The target is a prophage protein with this sequence: MTIWLTQAEADALLAMEKHRVDEQRWSLPDMGGGIVVPLVSADGDEAFHIDISRGRINLAKGKIQNRARTTMVLARIDFGGPPHRNPDDEEIACPHVHLYREGYGDRWAFPISPEVFTQPTDHWQTLVDFMRFCNVTRPPEFDRGLFT

The starting design is a 65-residue minibinder: MSSDNLTPKEKRKVALAASLRKEVKQQNIEEGGKKSDDEVLWVFYLQFRELVREMRAEDRAEDAQ

A model of the two together, with the target as the first chain:
């Protein structure tokens, strides 16, 4: 049996207020690296993750994504990589955002909104904007370091 | 995970998401269809986030009584 979300359920999960699960400081990934940061809904009832990874070869390539219930990708921003081909054959240039669509999972990508992603070439600001978009109101503590 | 695991507050958010998607699409039509489908989608997500933020503030005020 395949478990999936209705569109309205996915929308609610994406908009749900999310908090860090503890006061751990997280090191942002270098080239080829990745981290998986757990989050929890403000009421404690829903589990989320923020995944952050960087490309192994291309210095500019990376992704940031938010998952619900371990497996359900709600949103992902890809940067520094190739265009994405949507199910209708339209190509969406990088950077782009995948957003959950009922029946399609994370296969639909959209041009980024400048109202949401204000400095898309600044990867730290993109992480901040992405977490704000996902309503992470108490974000994990990150050691920004060399995350560029 | 089935919707019968949702709290009443969560069910309200689900219903509002569906309603707001329709309202944002309809508003664009009434304004002459000037926004693309992608732009309408982004308007929905931004408005819904603010709506959820307002509902959370109401819930916290209610819990404080």
């Amino acid at each position: 049996m395949t478990i999936w979300l209705t569109q309205a359920e996915a929308d609610a999960l994406l908009a749900m207020e999310k908090h860090r699960v503890d006061e751990q400081r997280w090191s942002l990934p270098d080239m080829g690296g990745g981290i998986v940061v757990p989050l929890v809904s403000a009421d404690g009832d829903e589990a989320f993750h923020i995944d952050i990874s960087r490309g192994r070869i291309n210095l500019a390539k990376g992704k940031i994504q938010n998952r619900a219930r371990t497996t359900m990708v709600l949103a992902r921003i890809d940067f520094g990589g190739p265009p994405h081909r949507n199910p209708d054959d339209e190509e969406i240039a990088c950077p782009h955002v995948h957003l959950y669509r009922e029946g399609y999972g994370d296969r639909w990508a959209f041009p980024i909104s400048p109202e949401v992603f204000t400095q898309p070439t600044d990867h730290w600001q993109t992480l901040v904007d992405f977490m704000r978009f996902c309503n992470v109101t108490r974000p994990p503590e990150f050691d920004r370091g060399l995350f560029t | 995970m089935s919707s019968d695991n949702l709290t009443p507050k969560e069910k309200r958010k689900v219903a509002l998401a569906a309603s707001l998607r329709k309202e944002v699409k309809q508003q664009n039509i009434e304004e002459g269809g000037k926004k693309s489908d992608d732009e309408v989608l982004w308007v929905f997500y931004l408005q819904f986030r603010e709506l959820v933020r307002e509902m959370r503030a109401e819930d916290r005020a209610e819990d404080a009584q």

The site has a hydrophobic patch, including target L14, V97, L99, F110, V116 and F133, and an acidic stretch where E9, D11 and E17 lie among the small A8, A12 and A15. A target loop adds the acidic D45 and E46. The binder's first helix lies against target A8 and its neighbors, while its second spans the hydrophobic patch and reaches target E17.

All structures and effects on binding described here are computed, not measured. Each variant is made from the best design so far, called the template, and compared with it.

What does E10Q+Y45L do? Binder E10, in the first helix, sits near the like charges of target D45 and E46, while Y45, in the second, rests against target L14, L99 and F133. The variant performs about level with the template in silico and is not kept. Q10 meets target M16, and L45 keeps target L99 and F133 but loses L14. Relief of repulsion may offset lost packing, or neither change may matter much.

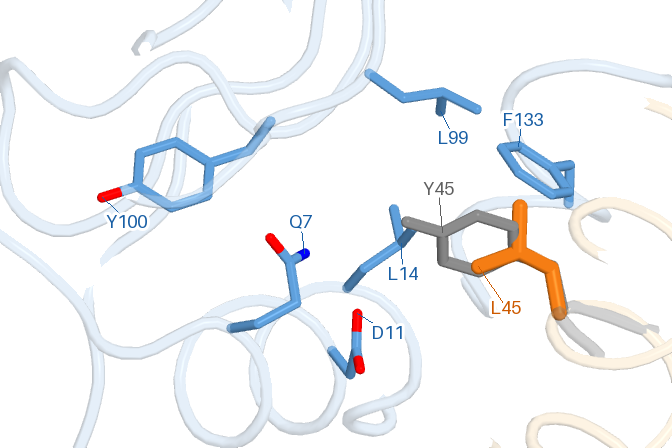
Y45L beside target L14, L99 and F133, with the old side chain gray, the new one orange and target residues blue. These views use one predicted model apiece and draw its polar contacts as dashes; the text follows the consensus of the predictions, so the two can differ.

How does S3R+K9R fare? Binder S3, in the N-terminal loop, grazes target E9, and K9, in the first helix, has no consistent partner. The pair outperforms the template in silico, and both substitutions are carried forward. R3 packs against target E9, while R9 still lacks a partner. A long, positive side chain plausibly suits this acidic surface, though neither substitution can be credited alone.

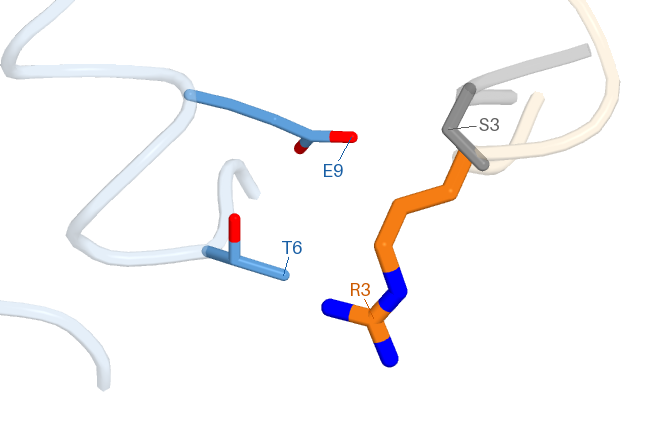
S3R with target T6 and E9.

What if D4K reverses a charge in the same loop? Binder D4 makes no lasting contact with the target. In silico, the variant outperforms the template and takes its place. K4 packs against target E46, forms a salt bridge with it and hydrogen bonds to the backbone of target D45. The gain probably comes from offering this acidic target loop a complementary charge on a side chain long enough to reach it.

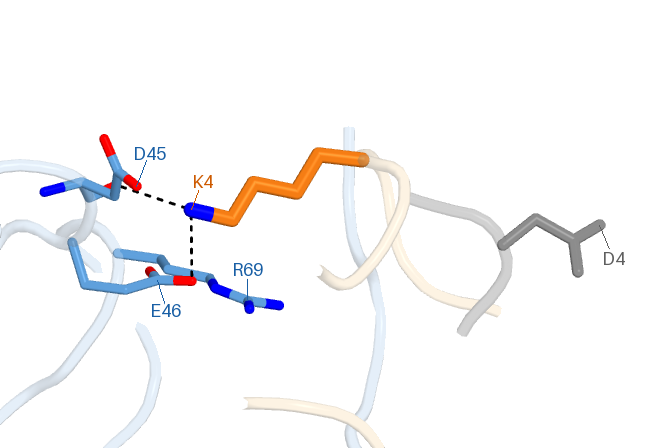
D4K near target D45, E46 and R69, with the old binder overlaid on the new pose.

What happens with W42S? Binder W42, in the second helix, lies against target V97, L99, S113, V116 and F133 and hydrogen bonds to the backbone of target P111. The variant underperforms by a wide margin in silico, and no reliable bound arrangement emerges. Serine is probably far too small and polar to replace an indole ring that both covers the hydrophobic patch and donates a hydrogen bond.

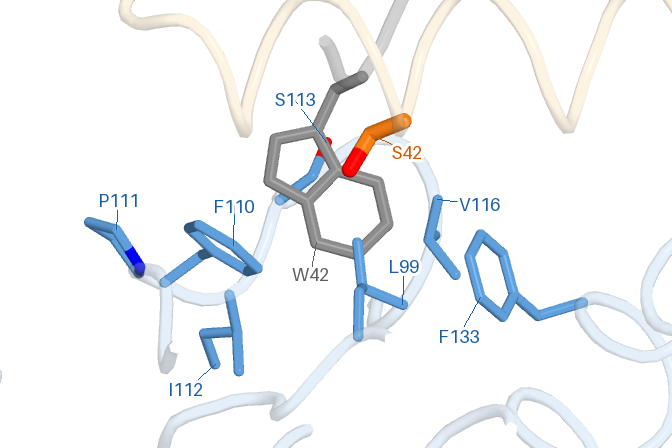
W42S among target L99, P111, V116 and F133.

How does the start of the chain respond to M1Y? In the current template, binder M1 only brushes target T2. Tyrosine here greatly underperforms in silico, leaving the binder's placement uncertain. So light an original contact does not explain so large a drop.

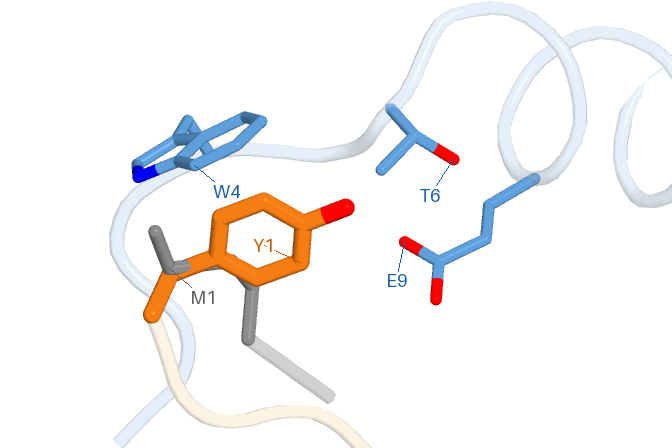
M1Y near target W4, T6 and E9, with the variant overlaid on the earlier pose.

What about A17I in the first helix? Binder A17 sits against target A8 and D11. The result is a design that heavily underperforms the template in silico and cannot be placed with confidence. Alanine lets helices approach closely, so the bulkier, beta-branched isoleucine may simply lack room.

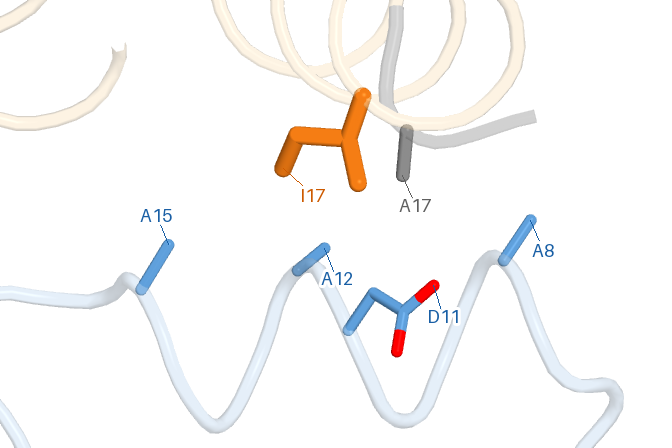
A17I facing target A8, D11, A12 and A15.

What comes of D38L+L46I, both in the second helix? Binder D38 skims target F110 and P111, and L46 rests on target E115 and V116. Together the substitutions underperform severely in silico, with no dependable pose to inspect. Losing aspartate near the start of the helix could matter, as could moving the side-chain branch closer to the backbone at position 46, but the two effects cannot be separated.

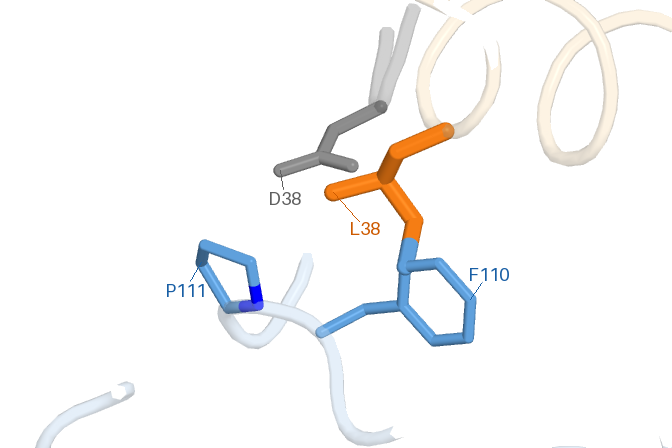
D38L next to target F110 and P111.

How does Y45N compare? The ring of binder Y45 contacts target L14, L99 and F133. Asparagine underperforms it by far in silico, and the modelled complex is unreliable. A short polar amide is probably a poor partner for these nonpolar side chains. Leucine is tolerated here alongside E10Q, which suggests that hydrophobic bulk matters more than the ring itself.

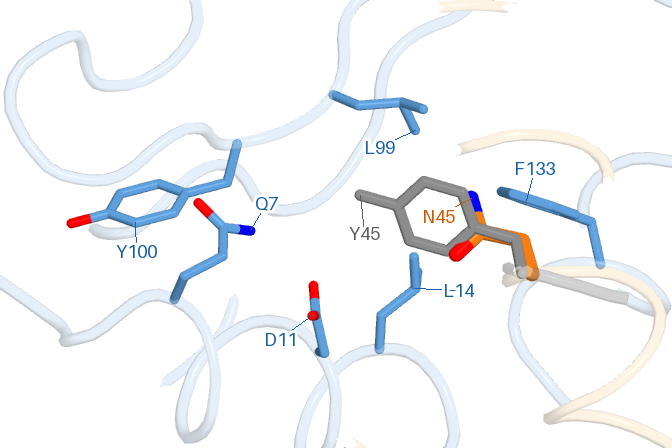
Y45N with target D11, L14, L99 and F133.

What is the effect of R3A+K13A? In this template, binder R3 has only glancing contact with target T2, as does K13, in the first helix, with target A12. In silico, the variant underperforms sharply. Binder A3 has no stable partner and A13 still grazes target A12. Elsewhere, binder D38 settles against target P111, and W42 loses target L99. Removing positive charge near an acidic surface may contribute, but the direct contacts explain little, and neither substitution is isolated.

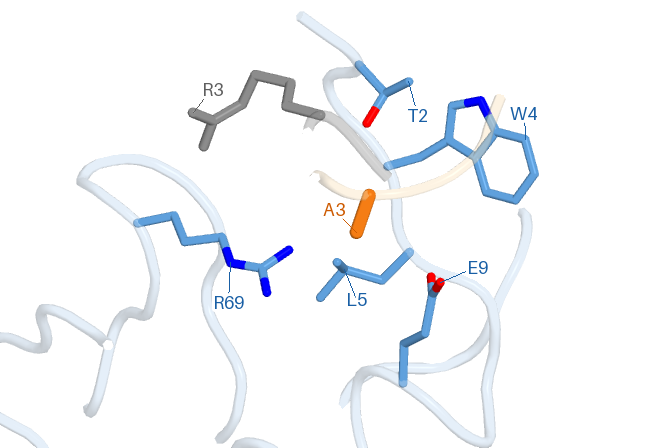
R3A near target T2, W4 and E9, with the old binder overlaid on the new pose.

And D38R on its own? Binder D38 lies at the edge of the interface, just reaching target F110 and P111. This charge reversal strongly underperforms in silico and yields no trustworthy pose. Both variants that replace D38 fare poorly, so its small size or negative charge may help the start of the helix. Its faint target contacts do not account for the result.

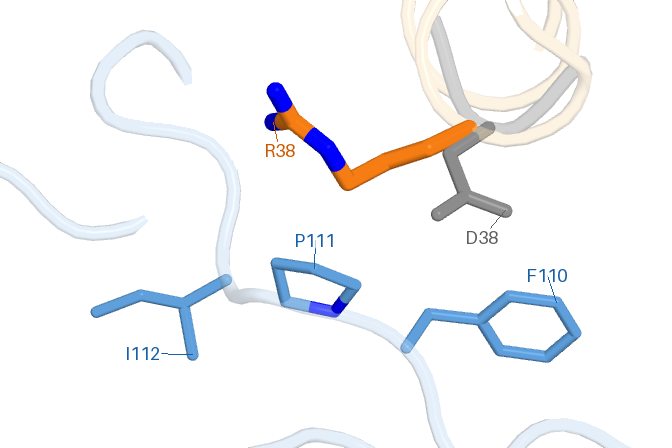
D38R by target F110, P111 and I112, with the variant overlaid on the earlier pose.

Where does M1Q rank? It puts a polar side chain of similar length in place of binder M1, which lightly touches target T2. It falls far below the template, underperforming in silico with no well-defined placement. Since tyrosine does likewise, bulk alone is an unlikely cause, and the contacts leave the preference for methionine unexplained.

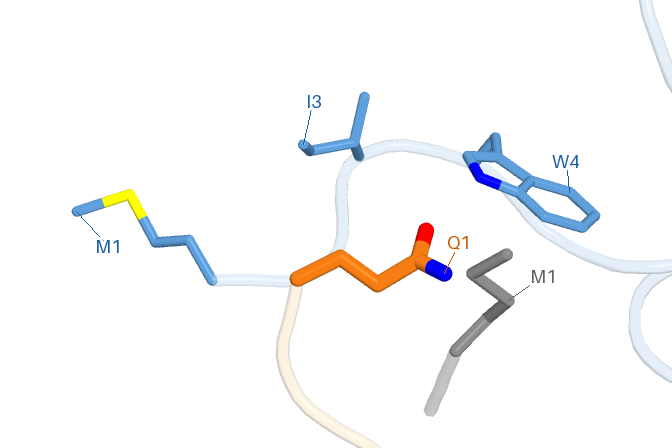
Binder M1Q near target M1, I3 and W4, with the variant overlaid on the earlier pose.

What does M1E+R3L do to the design? Binder M1 and R3 both sit at the fringe of target T2. The variant underperforms in silico, and the binder shifts on the target. E1 finds no steady partner, while L3 packs against target E9. Binder S2 gains a hydrogen bond to target E46, binder E10 moves away from that like charge, and binder R9 and K13 form salt bridges with target E17. However, binder V14 and A17 both lose target A8. The new polar contacts may not make up for that close packing.

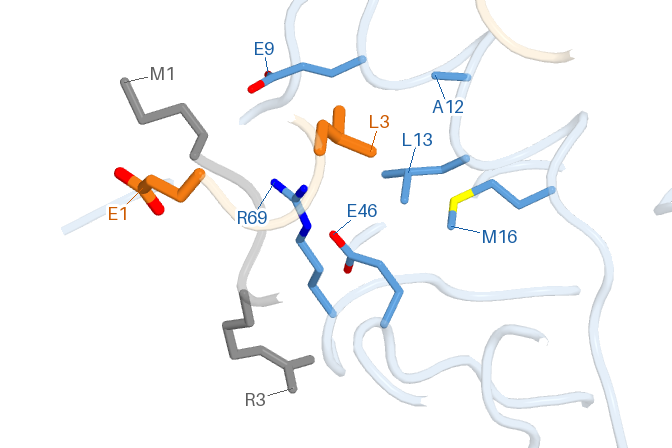
M1E+R3L with target E9, M16, E46 and R69, and the old binder overlaid on the new pose.

How about R3L+R56V? Binder R3 brushes target T2, while R56, late in the second helix, forms a salt bridge with target E17. The combination underperforms greatly in silico, and its position on the target is unresolved. Valine cannot make that salt bridge, which is a plausible cost, but its share cannot be separated from that of R3L.

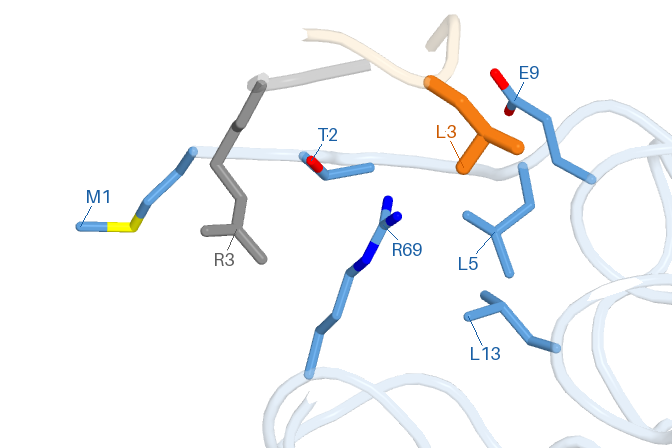
R3L near target T2, L5 and E9, with the variant overlaid on the earlier pose.

What happens with F48L? Binder F48, midway along the second helix, lies across target D11, A12 and A15. The variant outperforms the template by a wide margin in silico and replaces it. L48 keeps target D11 and A15 but gives up A12. Meanwhile, binder Y45 gains a hydrogen bond to target D11, R49 packs against target N135, and R56 against target A42. The smaller leucine may fit this shallow surface better, letting the rest of the helix settle in.

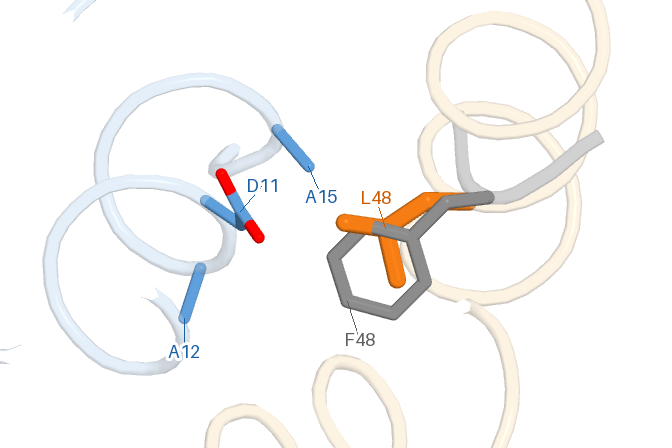
F48L over target D11, A12 and A15.

What about the neighboring R49W? Binder R49 hydrogen bonds to the backbone of target R132 and leans on target N135. In silico, tryptophan underperforms heavily, and no credible pose is found. Its rigid ring probably cannot reproduce the flexible reach that brings arginine's hydrogen bond donors to the target backbone.

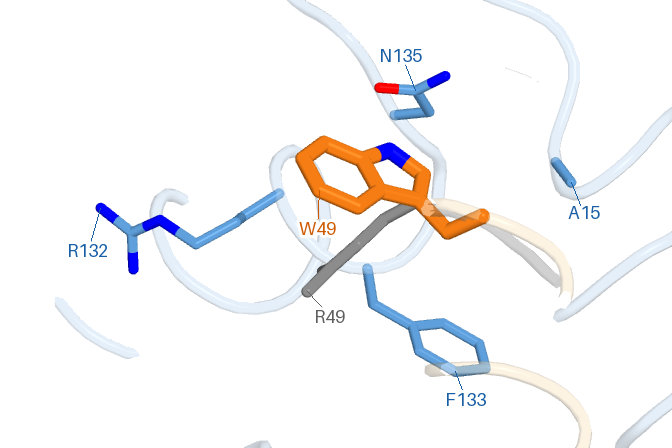
R49W beside target R132, F133 and N135.

What does adding a hydroxyl through F44Y do? Binder F44, in the second helix, packs against target D11. The variant underperforms the template by far in silico. Y44 keeps that packing and adds a hydrogen bond to D11, while binder W42 and R56 gain packing with target F117 and E17, respectively. In the first helix, however, E10 loses its packing with target M16 and E46, and A17 loses target A8. Accommodating the hydroxyl may unseat that helix, at a cost greater than the new bond repays.

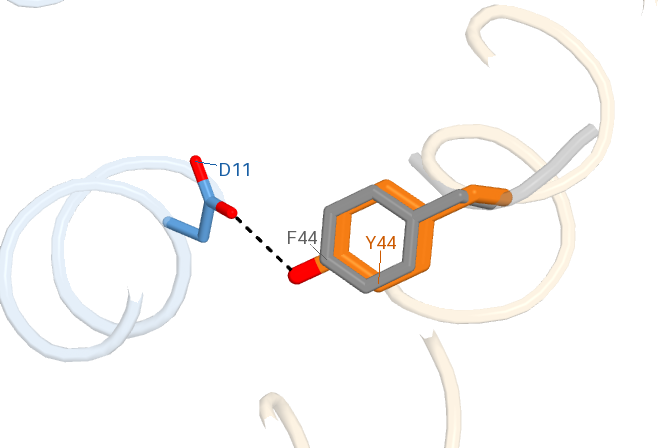
F44Y against target D11.

The best design overall is S3R+D4K+K9R+F48L, which far outperforms the start in silico and has a confidently predicted interface: MSRKNLTPREKRKVALAASLRKEVKQQNIEEGGKKSDDEVLWVFYLQLRELVREMRAEDRAEDAQ

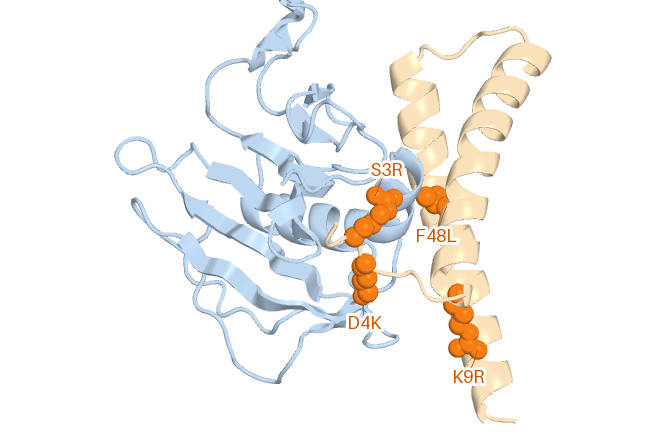
The final complex, with the target pale blue, the binder pale orange and side chains that differ from the start as orange spheres.

What, then, does this target want from a binder? The predictions favor a hydrophobic face on the second helix. Tryptophan at 42 covers target V97, V116 and F133 and bonds to the P111 backbone, while a sizable hydrophobic residue at 45 meets target L99 and F133, with tyrosine also reaching D11. Leucine is preferred over phenylalanine at 48, and phenylalanine over tyrosine at 44. Binder L41, L46 and V52 complete this face, though none is tested alone. On the first helix, position 17 appears to need a small side chain against target A8.

Around that core, the predictions favor long, positive side chains. The clearest cases are binder K4, pairing with target E46, and R49, reaching the backbone of target R132. In the final model, binder R3 also pairs with target E9, R21 with target D11, and R56 and R60 with target E17, although their individual contributions are not established.

The predictions disfavor small polar residues at 42 or 45, added bulk at 17 or 44, and tryptophan at 49. Every variant that replaces binder M1, R3 or D38 also underperforms in silico, for reasons the contacts leave unclear. Finally, a new hydrogen bond or salt bridge seems a poor trade when it comes with lost packing between the first helix and target A8.